User: The target is a TlpA family protein disulfide reductase from Chryseobacterium.

Target sequence: MGTHFPIENYKNSEGKNFNSNDLKGKISFINFWSTHCEPCLEELPYLNKLKELSGETINFIAITYDSKEKVDQFLTKKPFNFQHITDSGQELKSYFTLLRNPMTFIVDKNGNIQEITGTIEETKFEILQKIVKESF

Starting binder: SNEAERLVEEVYDFAEDAQLAILLGRPDEAQANLNQAKLKLRQLIRANRSGKYRKDVDMFRSAIEQLAKRLAAQ

Backbone model:
């Protein structure tokens, strides 16, 4: 069990499973969301700003149950420039007693979960902004 | 109303922190957060007079019970 984030359960855009070591070396923000989730939409500006501030030093990944088609349609209207994993995330229920939309996992350079947070609002954004700046 | 909505978020926050503490093998921290989640849930039940958050309350009762069992099993 442990604190390992199970990235190897998911497929990248090429249809190939991630390796369990693919997150090592960078901090990762892994966002669990859906296209029909009002708090998810409300936090998008904060998520996009965190990515903008990080440059290439942090992995930004979004996981959703929604289909690729729904996500592609959503992205034509709203910027959310993360690496998107679609048709996924049901298996996280076996790891977490509480799993909600939105939920963000902050994964350290060893691939282990260090923080889990719900909807990112201004106070949480300020805290997360420090993590991003310290990763430089 | 606004009080109940705020309390829903507080129960989530404490329960999520307890869940993380359990995952990290920090039982004292887990128990402290679980106790706060229980307190906030009791406050939510009193503030939820309209019944708007009944499903949230039911889910929280179950989740807190499961987290307590996981903690006790460590």
């Amino acid at each position: 069990m442990g604190t390992h984030f199970p990235i190897e359960n998911y497929k990248n855009s090429e249809g190939k499973n991630f390796n369990s070591n693919d997150l090592k070396g960078k901090i990762s923000f892994i966002n669990f969301w859906s296209t029909h989730c009002e708090p998810c939409l409300e936090e998008l500006p904060y998520l996009n700003k965190l990515k903008e501030l990080s440059g290439e030093t942090i992995n930004f990944i979004a996981i959703t149950y929604d289909s690729k088609e729904k996500v592609d349609q959503f992205l034509t209207k709203k910027p959310f420039n993360f690496q998107h994993i679609t048709d996924s995330g049901q298996e996280l229920k076996s790891y977490f007693t509480l799993l909600r939309n939105p939920m963000t996992f902050i994964v350290d350079k060893n691939g282990n979960i260090q923080e889990i947070t719900g909807t990112i609002e201004e106070t949480k954004f300020e805290i997360l902004q420090k993590i991003v700046k310290e990763s430089f | 109303s606004n009080e109940a909505e705020r309390l829903v978020e507080e129960v989530y926050d404490f329960a999520e922190d307890a869940q993380l503490a359990i995952l990290l093998g920090r039982p004292d921290e887990a128990q402290a957060n679980l106790n706060q989640a229980k307190l906030k849930l009791r406050q939510l039940i009193r503030a939820n007079r309209s019944g708007k958050y009944r499903k949230d309350v039911d889910m929280f009762r179950s989740a807190i019970e499961q987290l307590a069992k996981r903690l006790a099993a460590q």

All structures and binding outcomes here are computational estimates, and none has been measured.

The first candidate makes Glu16Trp in the binder's first helix and Met59Phe in its third. What happens?

Model: It is expected to be a stronger binder and becomes the baseline. Glu16 formed a salt bridge with target Arg100 and touched Met103. Tryptophan gives up the charge but spreads across the target's Phe96, Leu98, Leu99, Arg100 and Met103. Binder Phe59 rests on target Leu98, which methionine only grazed. Covering this largely hydrophobic patch may help, though neither edit is tested alone.

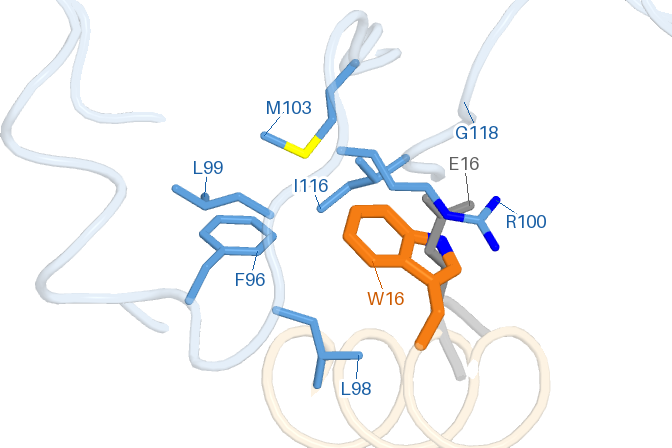
Glu16Trp near target Leu98, Arg100 and Met103, with the old side chain gray, the new one orange and target residues blue. The close-ups each come from a single predicted structure, whose polar contacts are dashed; a bond that most other predictions lack is treated as absent in the text.

User: What about Gln19Phe in the first helix, with Lys69Glu in the third?

Model: This pair is also expected to give a stronger binder, so both edits carry forward. Gln19 hydrogen-bonded to the backbone of target Thr97 and Leu98. Phenylalanine cannot, but lies against Phe96, Thr97 and Leu98, while binder Leu23 gains hydrogen bonds to target Thr3 and contact with Tyr95. Neither residue at 69 steadily touches the target.

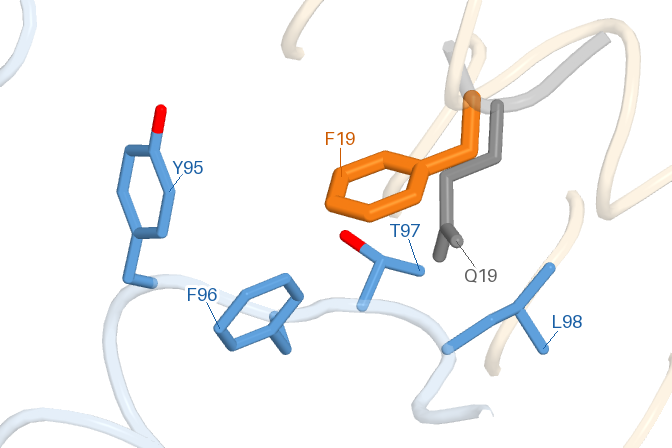
Gln19Phe beside target Tyr95, Phe96, Thr97 and Leu98.

User: And Leu24Lys in the first helix, with Gln74Trp at the binder's tail?

Model: The candidate is expected to bind about as well as the baseline, which stays. Leu24 lay against target Ile113, Glu115 and Ile116, whereas lysine only brushes Met1 and Gly2. Either residue at 74 just grazes target Thr3. The contacts don't explain why losing the leucine costs so little.

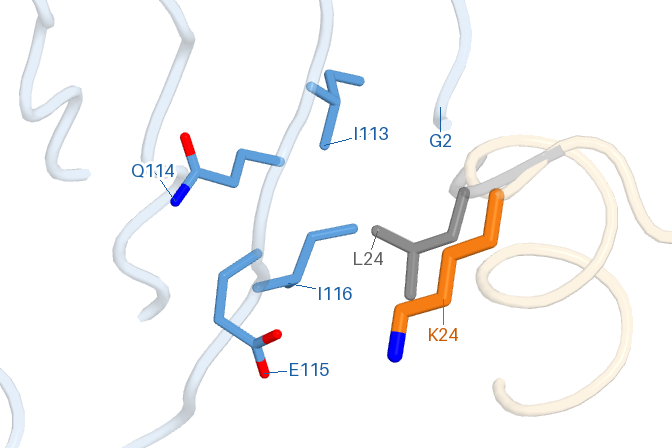
Leu24Lys with target Gly2 and Ile113 through Ile116.

User: How do Tyr12Arg and Asp13Asn, both in the first helix, fare?

Model: Predicted binding is essentially unchanged, and neither is kept. Tyr12 touched target Leu98 and Arg100 and hydrogen-bonded to the Leu99 backbone, while arginine makes only glancing contact. Asn13 replaces a salt bridge to target Arg100 with a hydrogen bond, which may preserve part of that interaction.

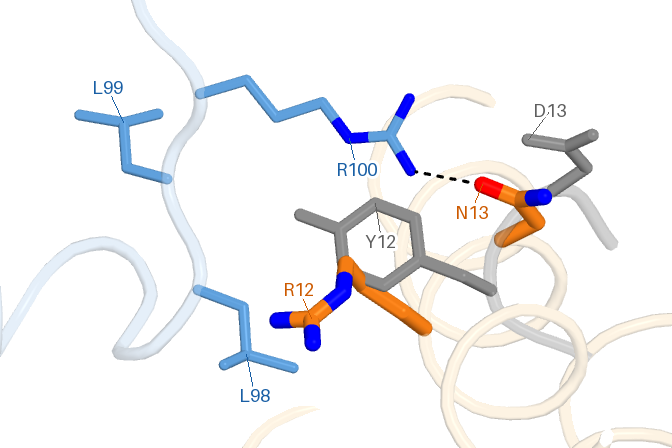
Tyr12Arg and Asp13Asn beside target Leu98, Leu99 and Arg100.

User: What do Phe19Tyr and Leu23Val do in that helix?

Model: A much weaker binder is expected, with no reliable placement on the target, so the baseline holds. Leu23 reached target Tyr95, Phe105 and Ile116. Valine is shorter and less suited to a helix, while tyrosine adds a hydroxyl to the ring lying against the target's Phe96–Leu98 loop. Either could be responsible.

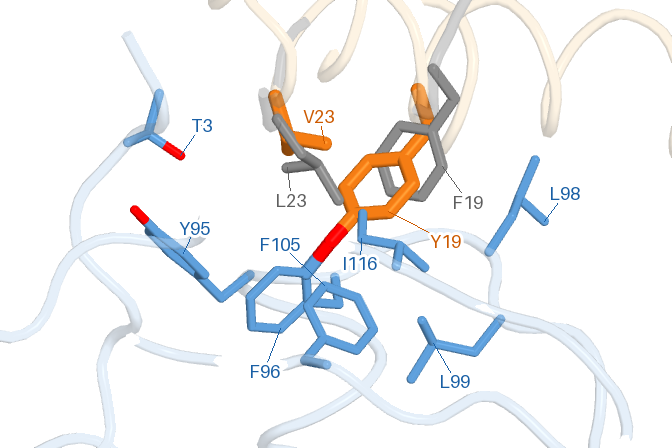
Leu23Val and Phe19Tyr with target Tyr95, Phe96, Phe105 and Ile116.

User: Suppose the first helix takes Trp16Glu and Leu20Asn.

Model: That is expected to make a stronger binder, and it becomes the baseline. Glu16 trades tryptophan's broad coverage for its original salt bridge to target Arg100, keeping contact with Met103. Asn20 touches target Ile116 as leucine did, and binder Gln66 gains a hydrogen bond to target Thr97. Since both directions at 16 accompany gains, the partner edits or surroundings probably matter.

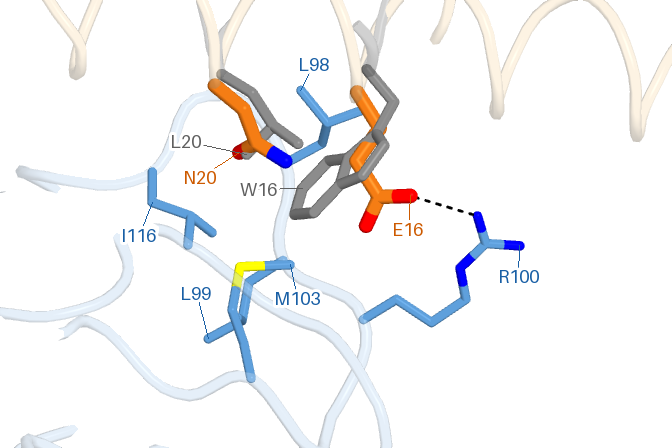
Trp16Glu and Leu20Asn near target Arg100, Met103 and Ile116.

User: What about Asn2Pro at the start of that helix, with Phe19Gln?

Model: Again a stronger binder is expected, and both edits join the baseline. Unlike phenylalanine, Gln19 hydrogen-bonds to the backbone of target Thr97 and Leu98, while still touching Phe96 and Leu98. Binder Tyr12 gains a hydrogen bond to the target's Arg100 backbone. Position 2 has no steady target contact, though proline can suit a helix's first turn.

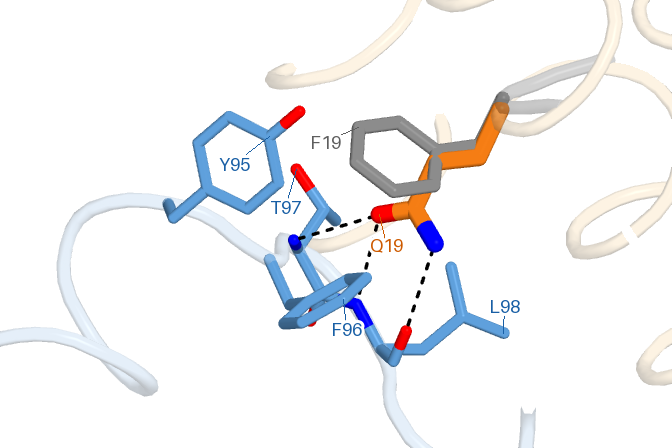
Phe19Gln beside target Phe96, Thr97 and Leu98.

User: How does Glu16Lys with Phe59Leu compare?

Model: It is expected to be a far weaker binder and is dropped. Lys16 loses the contacts with target Arg100 and Met103 and only skims Leu98. Binder Asp13 loses its salt bridge to Arg100 too, suggesting that a positive charge here is poorly tolerated. Phe59 had only marginal target contact, and leucine has none that persists.

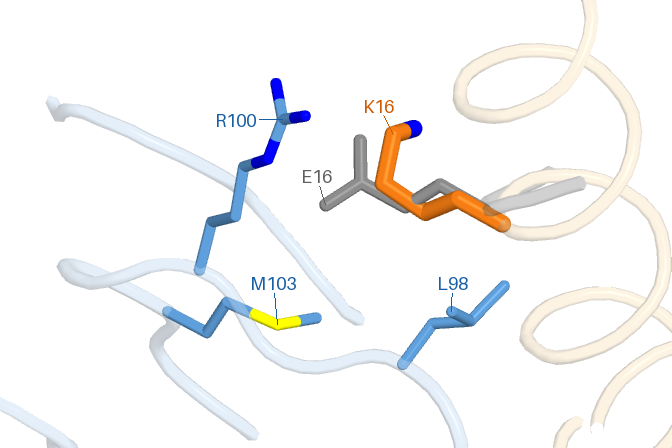
Glu16Lys near target Leu98, Arg100 and Met103.

User: And Ala15Val with Gln19Leu, in the first helix?

Model: The prediction is a much weaker binder, leaving the baseline in place. Ala15 sat against target Leu98, which the bulkier valine hardly reaches. Leu19 shifts to target Tyr95 and Leu99 and cannot make glutamine's backbone hydrogen bonds. The helix may sit less well along this loop.

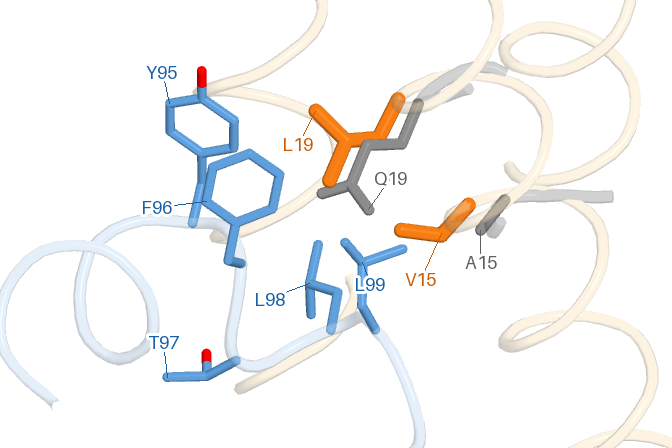
Gln19Leu and Ala15Val along target Tyr95 through Leu99.

User: What comes of Glu16Gln with Leu24Gly?

Model: This candidate is expected to be a far weaker binder and is set aside, with no dependable bound structure. Glutamine lacks the charge that paired with target Arg100. Glycine removes the side chain covering target Ile113 through Ile116 and tends to destabilize helices. Their effects cannot be separated.

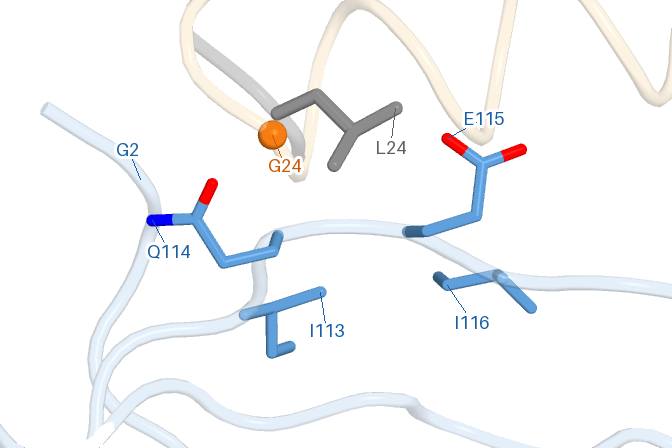
Leu24Gly beside target Ile113 through Ile116.

User: What if the edits are Tyr12Val and Leu24Trp?

Model: Expect a much weaker binder, so neither is adopted. Its position on the target is uncertain. Valine lacks the reach and hydroxyl of Tyr12, which touched target Leu98 and Arg100. Tryptophan may be too bulky for leucine's place on the target's Ile113–Ile116 strand.

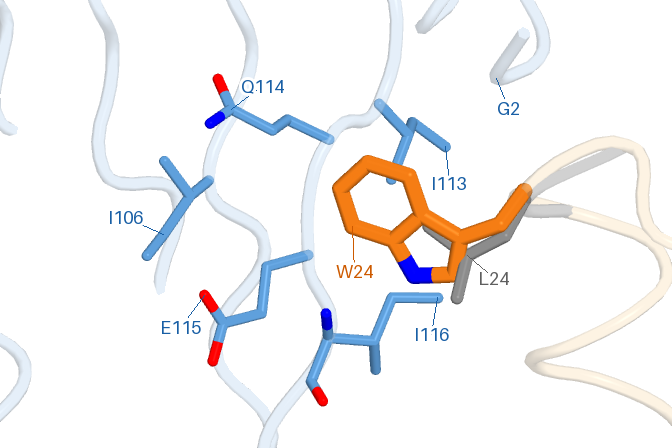
Leu24Trp laid onto the baseline's pose, near target Ile106 and Ile113 through Ile116.

User: How about Gln19Ile with Asn20Phe?

Model: Together they are expected to yield a far weaker binder, and the baseline stands. Ile19 only grazes target Tyr95, Phe96 and Leu98, without glutamine's hydrogen bonds. Phe20 keeps asparagine's contact with target Ile116 and adds Met103, but binder Glu16 loses Met103, so the ring may be displacing a neighbour.

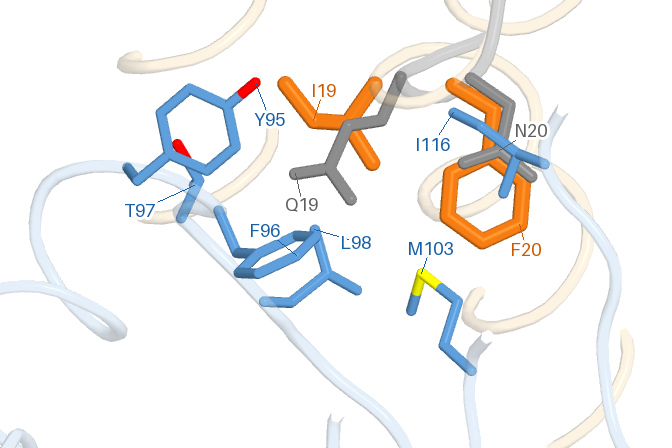
Gln19Ile and Asn20Phe with target Phe96, Leu98, Met103 and Ile116.

User: And Asn20Phe paired with Phe59Met?

Model: This too is expected to be a much weaker binder and is not kept. Phe20 again touches target Met103 and Ile116, while binder Leu23 loses target Tyr95 and Phe105. Position 59 stays marginal, with methionine brushing target Leu99. Two poor results with Phe20 suggest that its bulk unsettles the helix, though it is never isolated.

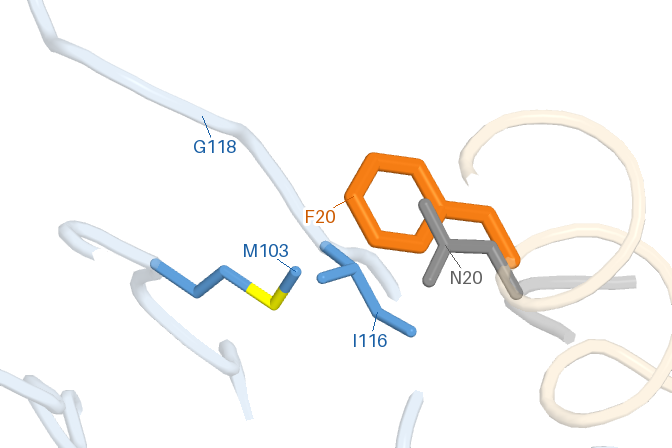
Asn20Phe near target Met103, Ile116 and Gly118.

User: What happens with Tyr12Ile and Leu24Gln?

Model: A far weaker binder is expected, so the baseline remains. Ile12 still touches target Arg100 but loses Leu98 and the backbone hydrogen bond. Polar Gln24 leaves the target's Ile113–Ile116 strand and only skims Met1. Loosening both ends of the helix's binding face may explain the drop.

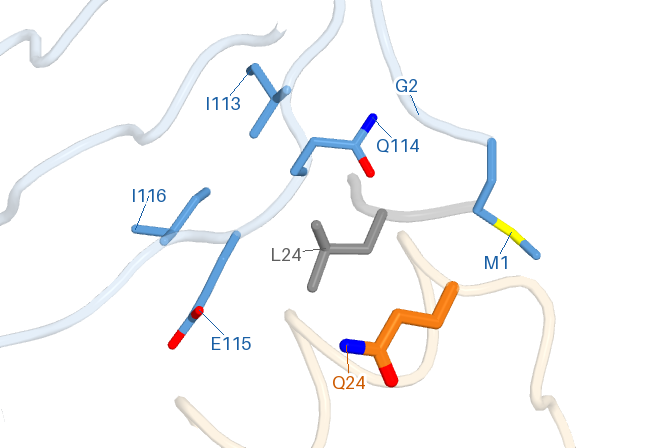
Leu24Gln with target Met1, Gly2 and Ile113 through Ile116.

User: What about Leu24Phe, with Gln66Val in the third helix?

Model: The pair is expected to make a weaker binder and is discarded. Phe24 keeps target Ile113, Gln114 and Glu115 but loses Ile116. Val66 hardly reaches target Thr97, where glutamine rested. Binder Glu16 also loses target Arg100 and Met103, hinting at a shift that travels along the first helix.

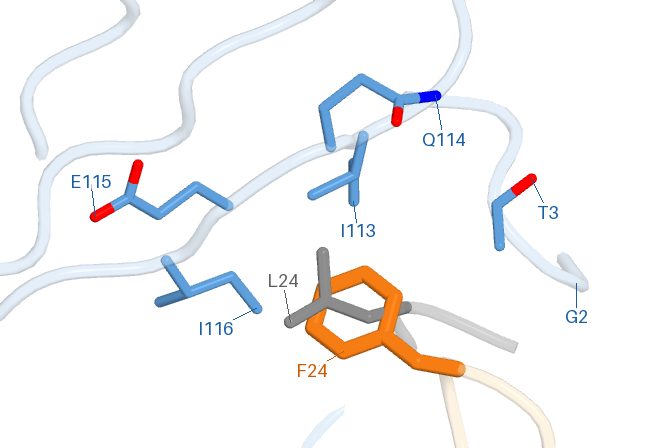
Leu24Phe beside target Thr3 and Ile113 through Ile116.

User: And Leu24Phe with Ile22Met, also in the first helix?

Model: Here a much weaker binder is expected, and the baseline is unchanged. Phe24 retains all of leucine's partners, while Met22 loses isoleucine's faint touch on target Thr3. Binder Leu23 loses its backbone-to-backbone hydrogen bond with Thr3, and Glu16 again loses its salt bridge. Phe24 may preserve local contacts at the expense of distant ones.

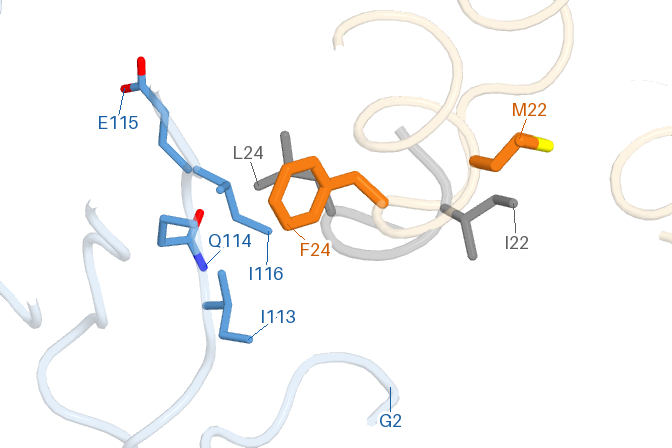
Leu24Phe and Ile22Met with target Gly2 and Ile113 through Ile116.

User: How do Gln19Leu and Gln66Asn fare?

Model: They are expected to give a far weaker binder and are left out. Leu19 keeps target Phe96 but loses Leu98 and the backbone hydrogen bonds. Asn66 still touches target Thr97 and adds a hydrogen bond, so Leu19 is the likelier cause. Phenylalanine also lacked glutamine's bonds, but its broader ring may have compensated.

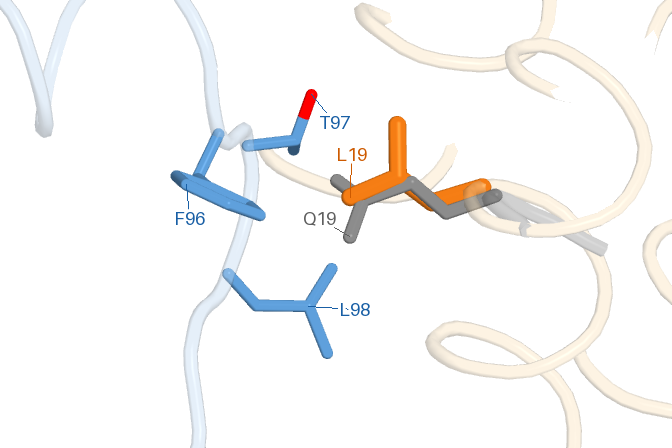
Gln19Leu beside target Phe96, Thr97 and Leu98.

User: What does Gln19Ile do alongside Leu23Ile?

Model: The candidate is expected to be a much weaker binder and is not carried forward. Ile19 touches target Phe96, Leu98 and Leu99 without glutamine's hydrogen bonds. Ile23 keeps target Ile116 and gains Phe96, but loses Tyr95, Phe105 and the hydrogen bonds to Thr3. Branching next to the backbone may fit poorly here.

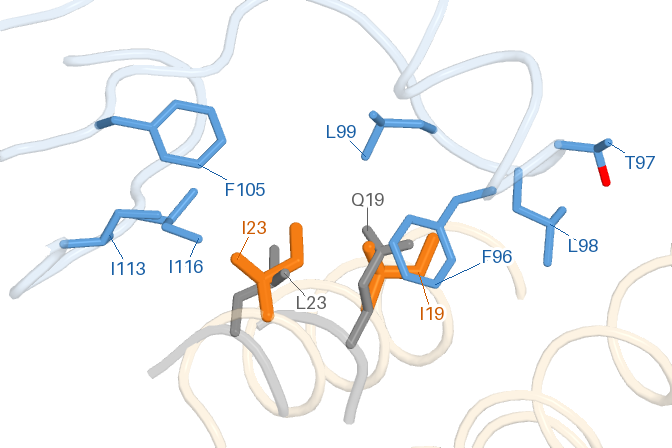
Leu23Ile and Gln19Ile with target Phe96, Leu98, Phe105 and Ile116.

User: And Leu24Lys with Gln74Glu?

Model: A far weaker binder is expected, so the baseline stays. Lys24 loses target Ile113 and Ile116, although it and binder Arg26 gain salt bridges to target Glu115. Glu74 loses glutamine's slight contact with target Thr3. Lys24 was tolerated earlier, with another baseline and partner edit, so its cost may depend on context.

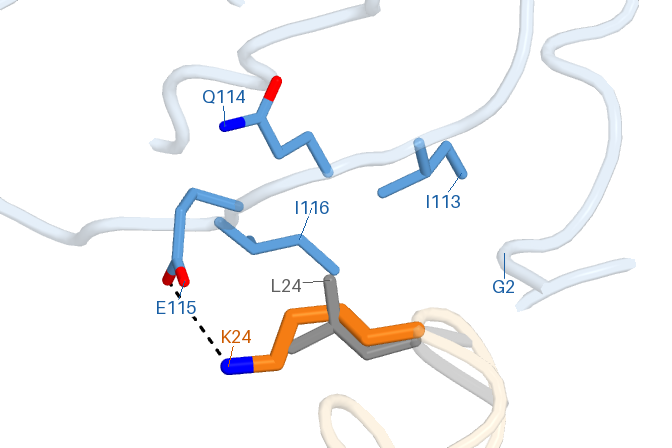
Leu24Lys with target Gly2 and Ile113 through Ile116.

User: Which design comes out best, and what does this target want?

Model: The best is the baseline formed by Asn2Pro and Phe19Gln. It is expected to be a much stronger binder than the start, with a confidently modelled interface.

Final binder: SPEAERLVEEVYDFAEDAQNAILLGRPDEAQANLNQAKLKLRQLIRANRSGKYRKDVDFFRSAIEQLAERLAAQ

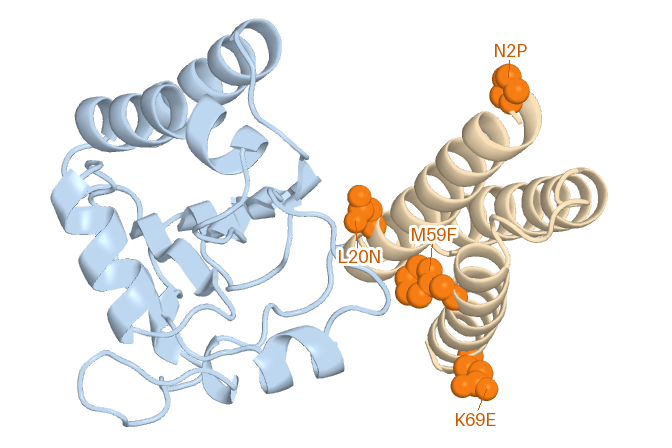
The final complex, with the target pale blue, the binder pale orange and side chains that differ from the start as orange spheres.

Its net edits are Asn2Pro, Leu20Asn, Met59Phe and Lys69Glu. Only Asn20 steadily touches the target, so direct contacts don't fully explain the predicted gain.

The predictions favor a first helix that carries most of the interface. Acidic Asp13 and Glu16 pair with target Arg100, while Tyr12 and small Ala15 lie against target Leu98. Gln19 supplies an amide for the backbone of target Thr97 and Leu98, and compact Asn20 meets target Ile116. Leucine is favored at 23, against target Tyr95, Phe105 and Ile116, and at 24, along target Ile113 through Ile116. From the third helix, Gln66, Leu67 and Arg70 support the interface at target Thr97.

Trp16 and Phe19 appeared in earlier predicted gains, and Arg12 with Asn13 was tolerated. The predictions disfavor valine or isoleucine at 12 and 23, valine at 15, lysine or glutamine at 16, leucine, isoleucine or tyrosine at 19, phenylalanine at 20, and most replacements of Leu24. Because every edit came with a partner, these preferences remain inferences.